The target is an Mss4-like protein from Dictyosteliaceae.

Target sequence: MENDNNNQQPQEEEPQLIEREIEGVTVLPPPFIQDPITNETTIIQKEEAEPAKETRNEEGFLLKTIHCRLCDCKILTPKNAKLVEKQITLINKKQSNTAEDLKYMWFLPDMFQFENIAFTKDVNSTHKYLSCAECEQEVIGIHYIGSKENYVAHDRIIYK

Starting minibinder sequence: MEIIDPDSLNISKSRVKRIKRRLRRRADGDDYFYIIAIKIDDNTYLIFELTKDGEVEIYKYTR

Predicted structure:
Amino acid sequence: MENDNNNQQPQEEEPQLIEREIEGVTVLPPPFIQDPITNETTIIQKEEAEPAKETRNEEGFLLKTIHCRLCDCKILTPKNAKLVEKQITLINKKQSNTAEDLKYMWFLPDMFQFENIAFTKDVNSTHKYLSCAECEQEVIGIHYIGSKENYVAHDRIIYK
Amino acid sequence: MEIIDPDSLNISKSRVKRIKRRLRRRADGDDYFYIIAIKIDDNTYLIFELTKDGEVEIYKYTR
């Protein structure tokens, strides 16, 4: 009977993005933010080279470790991430009110494949943005709440 | 999943404190990020969450 003081904590085990819910405990909706991308945001069309072939196998699955390009924190190891072409617009935190329209993404079906990741608050109940858990300086991807799909932009990370 | 004292885990105390401080500061602003997930071994994750009350809760999740 170790720590029967659990009346205070063990209600939340699941880190799913309804997050606090464990074993049927009702969780209040997470708070929302306004999307940082607005009708006043300048969208930069970025011409992207296809990722180098050694980054993936013949089926498109990741073969190298993905790191934060700013602080070198490990984001993702080779597992089920698959390279896809999907146009996604991501805010550029370093330039006032700009975003980049990017197309080469690493798709992950499960958030628990990340090594170190940060999620934003819900944006309009549709998605959360992703960043490095250590520095949080750049948006590197997106998480879709309904499908639970995750995309990490090739252009915003480095390989090792 | 349990609310735990992360100081007993394989993660540096300074890293834990830095993450908690960053999340608490976001309670007062237009922060983008409020959940941080860190894999601490092959099947175990440490989840930091900023609650709507401005507190930081820490959970251990094992798959």
């Amino acid at each position: 009977m170790e720590n029967d003081n659990n009346n205070q904590q063990p209600q939340e085990e699941e880190p799913q993005l309804i997050e606090r819910e464990i074993e049927g405990v009702t969780v209040l909706p997470p708070p929302f933010i306004q999307d940082p991308i607005t009708n006043e945001t300048t969208i930069i069309q970025k011409e992207e080279a296809e990722p180098a072939k050694e980054t993936r196998n013949e089926e498109g699955f990741l073969l190298k470790t993905i790191h934060c390009r700013l602080c070198d924190c490990k984001i993702l190891t080779p597992k089920n991430a698959k390279l896809v072409e999907k146009q996604i617009t991501l805010i550029n935190k370093k330039q006032s009110n700009t975003a980049e329209d990017l197309k080469y993404m690493w798709f992950l079906p499960d958030m628990f494949q990340f090594e170190n990741i940060a999620f934003t608050k819900d944006v309009n109940s549709t998605h959360k943005y992703l960043s490095c858990a250590e520095c949080e300086q750049e948006v590197i991807g997106i998480h879709y709440i309904g499908s639970k799909e995750n995309y990490v932009a090739h252009d915003r990370i480095i390989y090792k | 999943m349990e609310i735990i004292d992360p100081d007993s885990l394989n993660i540096s105390k300074s890293r834990v404190k830095r993450i908690k401080r960053r999340l608490r500061r976001r309670a007062d602003g237009d922060d983008y990020f409020y959940i941080i997930a860190i894999k601490i071994d092959d099947n175990t994750y440490l989840i930091f969450e900023l609650t709507k009350d401005g507190e930081v809760e820490i959970y251990k999740y094992t798959r």

All structures and outcomes below are computed predictions, and none has been tested experimentally.

## Trial 1: p.Tyr34Ser

With p.Tyr34Ser, predicted binding showed little change from the parent sequence, here the starting design. Tyr34, in the binder's first strand, had touched target Thr120 and Lys121 and hydrogen-bonded to Lys128. The binder moved, and serine kept only the backbone hydrogen bond to target Phe119, suggesting that the ring was dispensable. The swap was not kept.

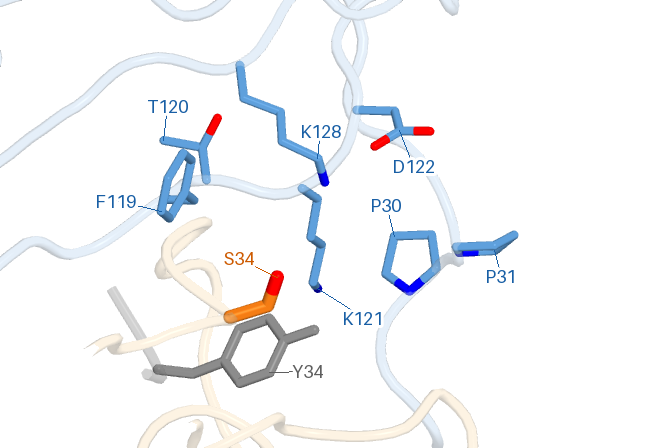
The p.Tyr34Ser swap, with the old side chain gray, the new one orange and target residues, including Phe119, Thr120, Lys121 and Lys128, blue. The close-ups each come from a single predicted structure, whose polar contacts are dashed; the text goes by what most predictions agree on, which may be fewer bonds.

## Trial 2: p.Arg22Tyr

Adding p.Arg22Tyr was predicted to make binding far weaker. From the binder's helix, Arg22 had formed a salt bridge with target Glu136 and hydrogen bonds to the backbone of Ala133 and Glu134. With tyrosine, the binder could not be placed reliably. This acidic loop probably needed arginine's positive charge and hydrogen-bond donors.

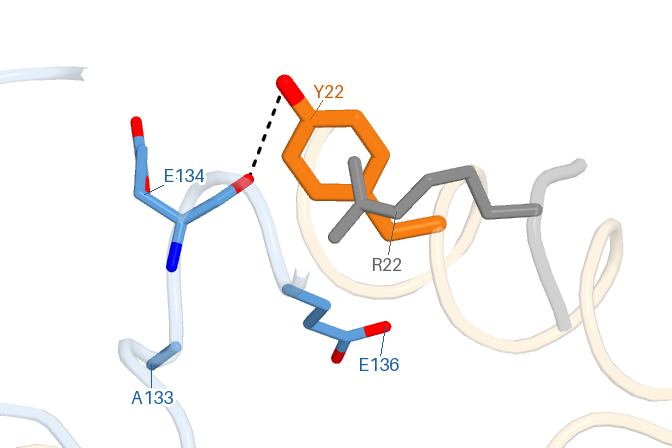
The p.Arg22Tyr swap beside target Ala133, Glu134 and Glu136.

## Trial 3: p.Ile38Gln

Variant p.Ile38Gln, modelled against the target, showed a large loss in affinity. Ile38, in the binder's first strand, had rested against target Asn116, and glutamine left no dependable model of the complex. A hydrophobic, beta-branched residue may have supported both the contact and the strand better than a flexible polar one.

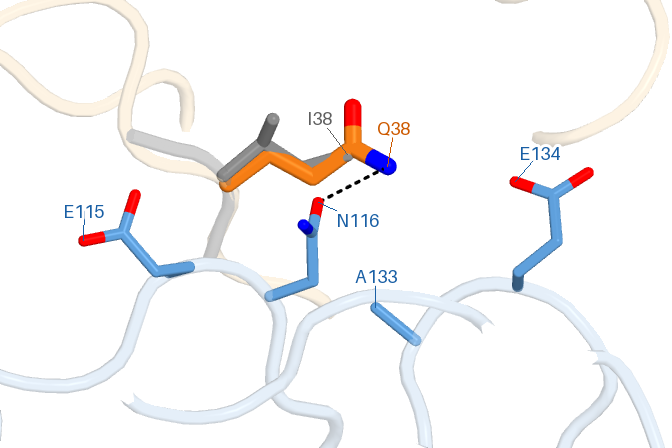
The p.Ile38Gln swap with target Glu115, Asn116, Ala133 and Glu134.

## Trial 4: p.Lys39Leu

Next came p.Lys39Leu, which lowered predicted affinity relative to the parent sequence. Leucine preserved this strand position's backbone hydrogen bond and packing with target Glu115, but could not make lysine's salt bridge to it. The binder also repositioned, bringing its Tyr45 against target Phe114. The lost charge, the movement or both could have contributed.

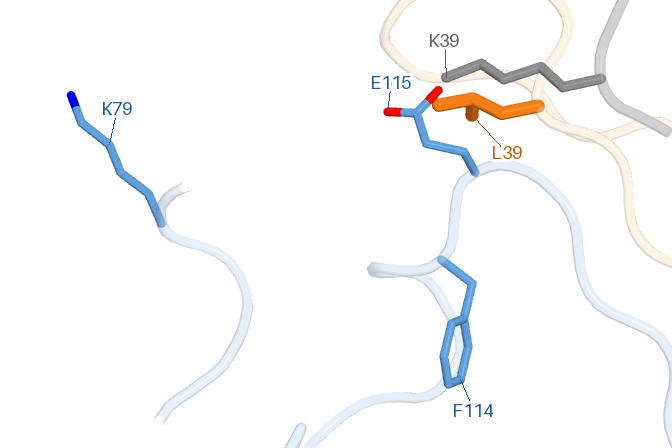
The p.Lys39Leu swap with target Lys79, Phe114 and Glu115.

## Trial 5: p.Phe33Tyr

The change p.Phe33Tyr left the binder's predicted hold about the same. Phe33, in its first strand, had lain against target Ala118, Phe119, Thr120, Leu130, Ser131 and Glu136. In the rearranged complex, tyrosine only grazed Thr120. The contacts did not explain why losing so much packing cost so little, and the parent sequence stayed.

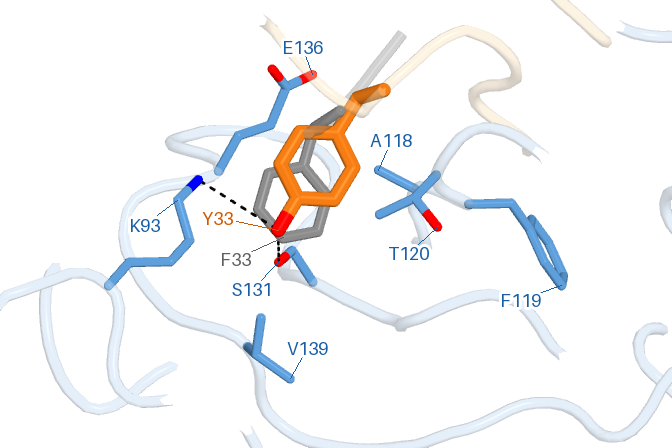
The p.Phe33Tyr swap with target residues including Ala118, Phe119, Thr120 and Glu136.

## Trial 6: p.Tyr45His

With p.Tyr45His, predicted binding improved on the parent sequence. Tyr45, in the binder's second strand, had touched target Phe112 and hydrogen-bonded to its backbone. Histidine kept both interactions and, as the binder resettled, added a hydrogen bond to the backbone of target Phe114. Its compact ring, with two nitrogens, plausibly suited this stretch of backbone better. The swap was carried forward.

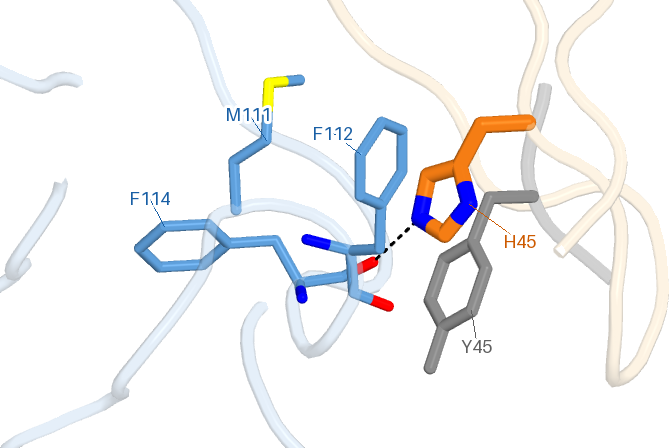
The p.Tyr45His swap beside target Met111, Phe112 and Phe114.

## Trial 7: p.Tyr34Ser

Adding p.Tyr34Ser to the His45 binder was predicted to tighten binding. Like tyrosine in this background, serine paired with the backbone of target Phe119 and touched Lys121. Elsewhere, binder Arg24 gained a salt bridge to target Glu21 and binder Leu50 met target Pro29, while binder Lys52 left target Leu28. The same swap had been neutral in trial 1, so its benefit apparently depended on the arrangement that came with His45. It joined the parent sequence.

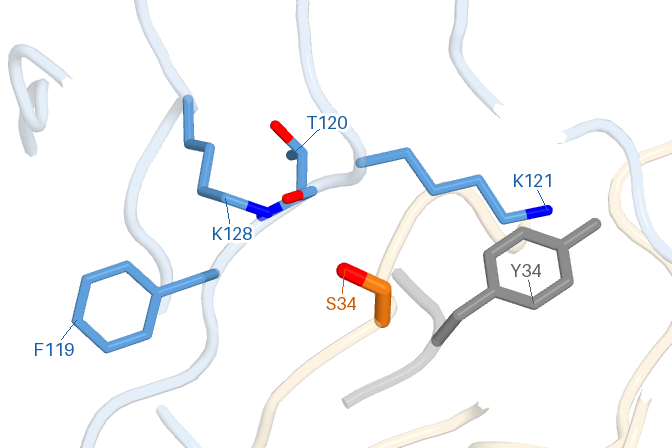
The p.Tyr34Ser swap with target Phe119, Thr120, Lys121 and Lys128.

## Trial 8: p.Ile58Tyr

Variant p.Ile58Tyr showed a loss in computed affinity. Ile58, in the binder's third strand, had made backbone hydrogen bonds with target Ile18 and Glu19. Tyrosine found no lasting partner, the binder moved, and its Lys20 lost a salt bridge to target Glu19. The larger ring may have disturbed the backbone pairing.

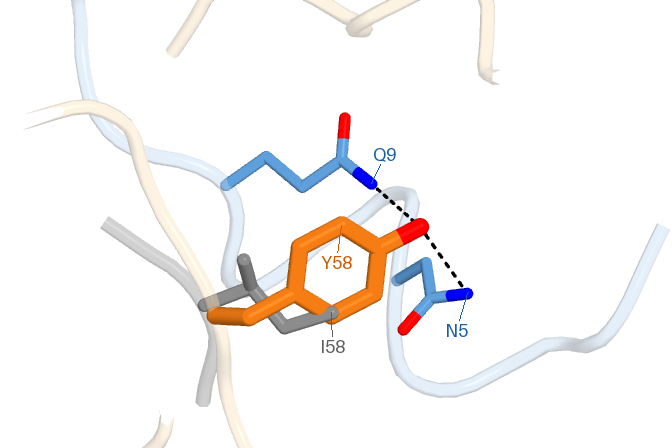
The p.Ile58Tyr swap with target Asn5 and Gln9, the old binder overlaid on the new pose.

## Trial 9: p.Lys60His

Relative to the parent sequence, p.Lys60His neither clearly raised nor lowered predicted affinity. Histidine gave up this third-strand position's backbone hydrogen bond to target Gln16 and its contact with Ile18. Gains elsewhere, including a hydrogen bond from binder Lys39 to the backbone of target Phe112, may have compensated. Lys60 was retained.

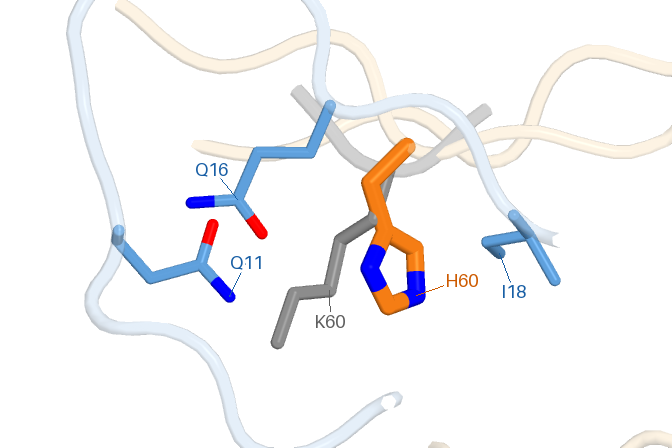
The p.Lys60His swap with target Gln11, Gln16 and Ile18.

## Trial 10: p.Val56Ala

The change p.Val56Ala loosened the binder's predicted hold. Val56 had paired backbone to backbone with target Glu21. With alanine that bond disappeared, the binder shifted, and its Lys20 and Arg24 lost their salt bridges to target Glu19 and Glu21. Alanine favors strands less than valine does, which may have unsettled the binder's third strand.

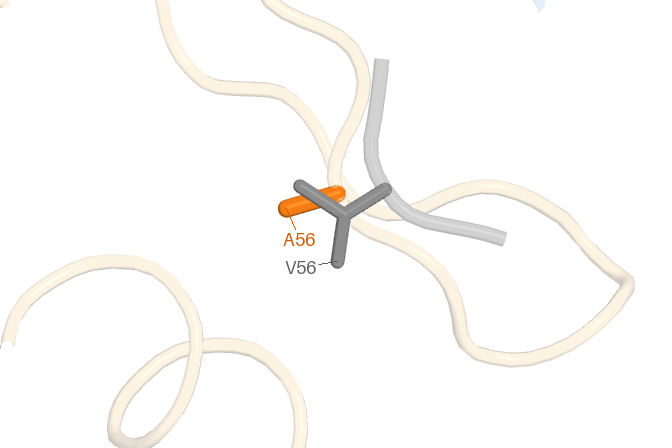
The p.Val56Ala swap, with the old binder overlaid on the new pose and no target residue near enough to draw.

## Trial 11: p.Arg18Asn

With p.Arg18Asn, modelled binding stayed about level with the parent sequence. The shorter, neutral asparagine lost the salt bridge from this helix position to target Glu134, while binder Ile47 and Lys60 gained contacts with target Phe112 and Gln16, respectively. Arg18 therefore seemed less important than Arg22, though the swap was not adopted.

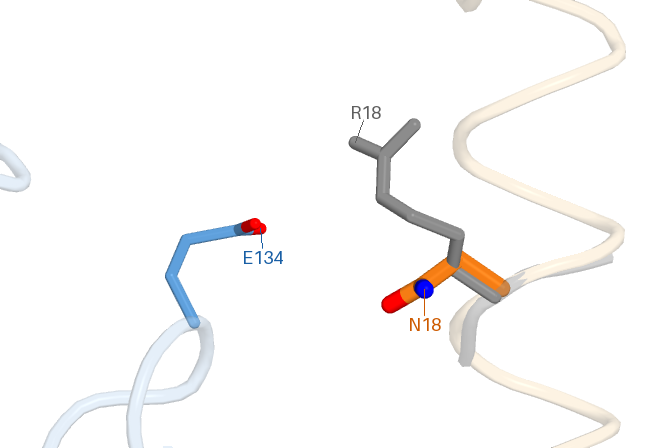
The p.Arg18Asn swap with target Glu134.

## Trial 12: p.Ile3Glu

Adding p.Ile3Glu was predicted to make little difference to binding. Either residue at this binder loop position only brushed target Glu19, probably too lightly for the new negative charge to matter. The parent sequence stayed.

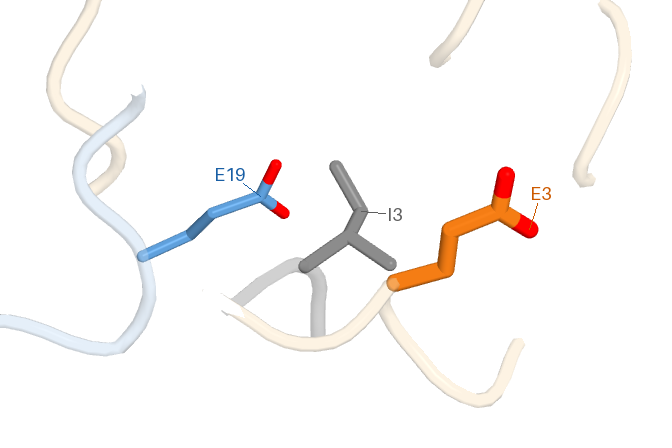
The p.Ile3Glu swap near target Glu19.

## Trial 13: p.Arg22Glu/p.Arg63Ser

Variant p.Arg22Glu/p.Arg63Ser showed a large loss in predicted affinity. Binder position 22 lost its contacts with target Ala133, Glu134 and Glu136, and the binder's last residue no longer touched target Phe112. Placing a negative charge by the acidic loop was the likelier cause, given trial 2, but neither swap was tried alone.

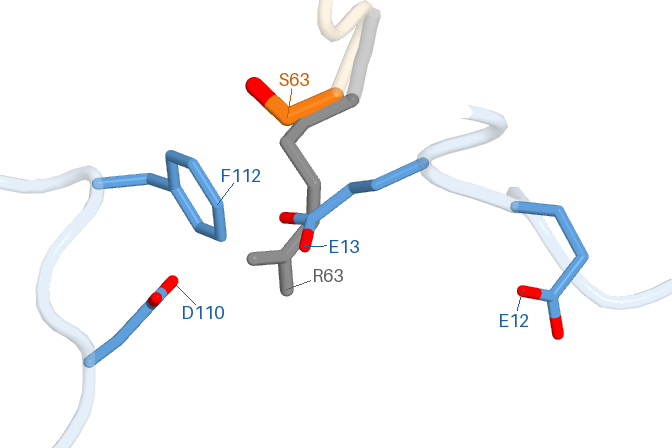
The p.Arg63Ser swap with target Glu12, Glu13, Asp110 and Phe112.

## Trial 14: p.Glu2Tyr/p.Lys39Tyr

Next came p.Glu2Tyr/p.Lys39Tyr, which left predicted affinity close to that of the parent sequence. Binder loop position 2 remained at the fringe of the interface. Tyr39 lost the salt bridge to target Glu115 but kept the backbone pairing and packing there, and added a backbone hydrogen bond with target Asn116. That bond, absent with leucine, may have offset the missing charge, although the paired swap left this uncertain. Neither was kept.

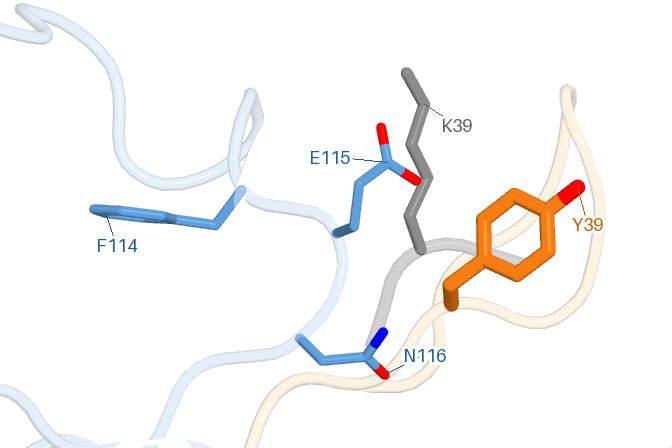
The p.Lys39Tyr swap with target Phe114, Glu115 and Asn116.

## Trial 15: p.Arg26Lys/p.Phe33Gly

The change p.Arg26Lys/p.Phe33Gly tightened the binder's predicted hold. On its helix, Arg26 had by now lost its initial salt bridge to target Glu136, and lysine restored it. Gly33 gave up phenylalanine's broad packing but made a backbone hydrogen bond with target Lys128. The binder settled differently, its Asp31 forming a salt bridge with target Lys121 while those to target Glu19 and Glu21 disappeared. Removing the ring may have given Lys26 room to reach Glu136, but the two effects could not be separated. Both swaps were carried forward.

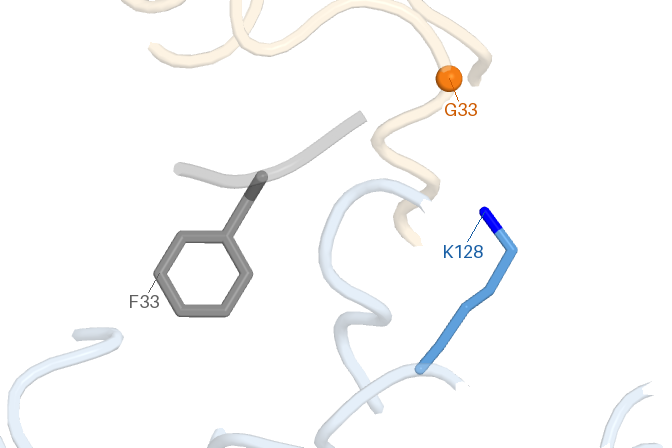
The p.Phe33Gly swap with target Lys128, the old binder overlaid on the new pose.

## Trial 16: p.Thr51Glu

With p.Thr51Glu, predicted binding was essentially unchanged from the parent sequence. The binder moved and its His45 regained a hydrogen bond to the backbone of target Phe112. Neither threonine nor glutamate at this second-strand position engaged the target consistently, which probably explained the tolerance. The swap was set aside.

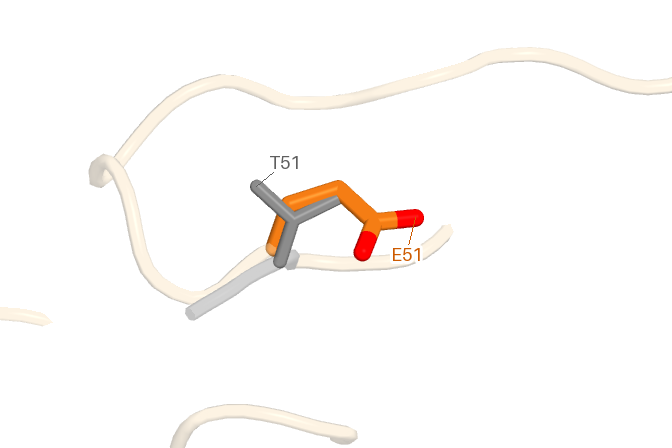
The p.Thr51Glu swap, with the old binder overlaid on the new pose and no target residue within drawing range.

## The best design

The best design came from trial 15 and carried p.Arg26Lys/p.Phe33Gly/p.Tyr34Ser/p.Tyr45His. It was predicted to bind far better than the start, with a confidently modelled interface.

Final sequence: MEIIDPDSLNISKSRVKRIKRRLRRKADGDDYGSIIAIKIDDNTHLIFELTKDGEVEIYKYTR

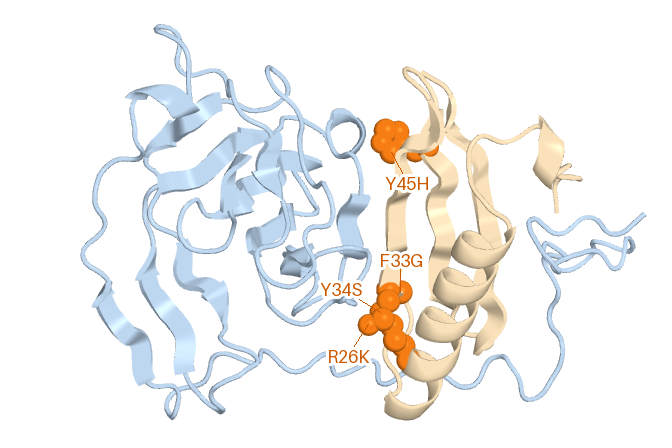
The whole final complex, with the target pale blue, the binder pale orange and side chains that differ from the start as orange spheres.

The predictions favored a binder whose first strand paired through Ile35, Ala37 and Lys39 with the backbone of target Phe119, Ile117 and Glu115. Along that strand they preferred hydrophobic isoleucine at 38 and lysine over leucine at 39, where tyrosine was tolerated in a double swap. Small residues suited particular backgrounds: Ser34 once His45 was present, and Gly33 alongside Lys26.

They also favored positive helix side chains at binder positions 15, 18, 22 and 26, facing target Glu134 and Glu136, with Arg22 appearing crucial and Arg18 replaceable. At target Phe112 and Phe114, a compact hydrogen-bonding ring at binder position 45 did best, with binder Tyr61 and Arg63 also against Phe112.

The predictions argued against an aromatic or acidic residue at binder position 22 and glutamine at 38. They also disfavored trading the binder's beta-branched Val56 and Ile58 for alanine and tyrosine, although neither position held a steady contact in the final complex.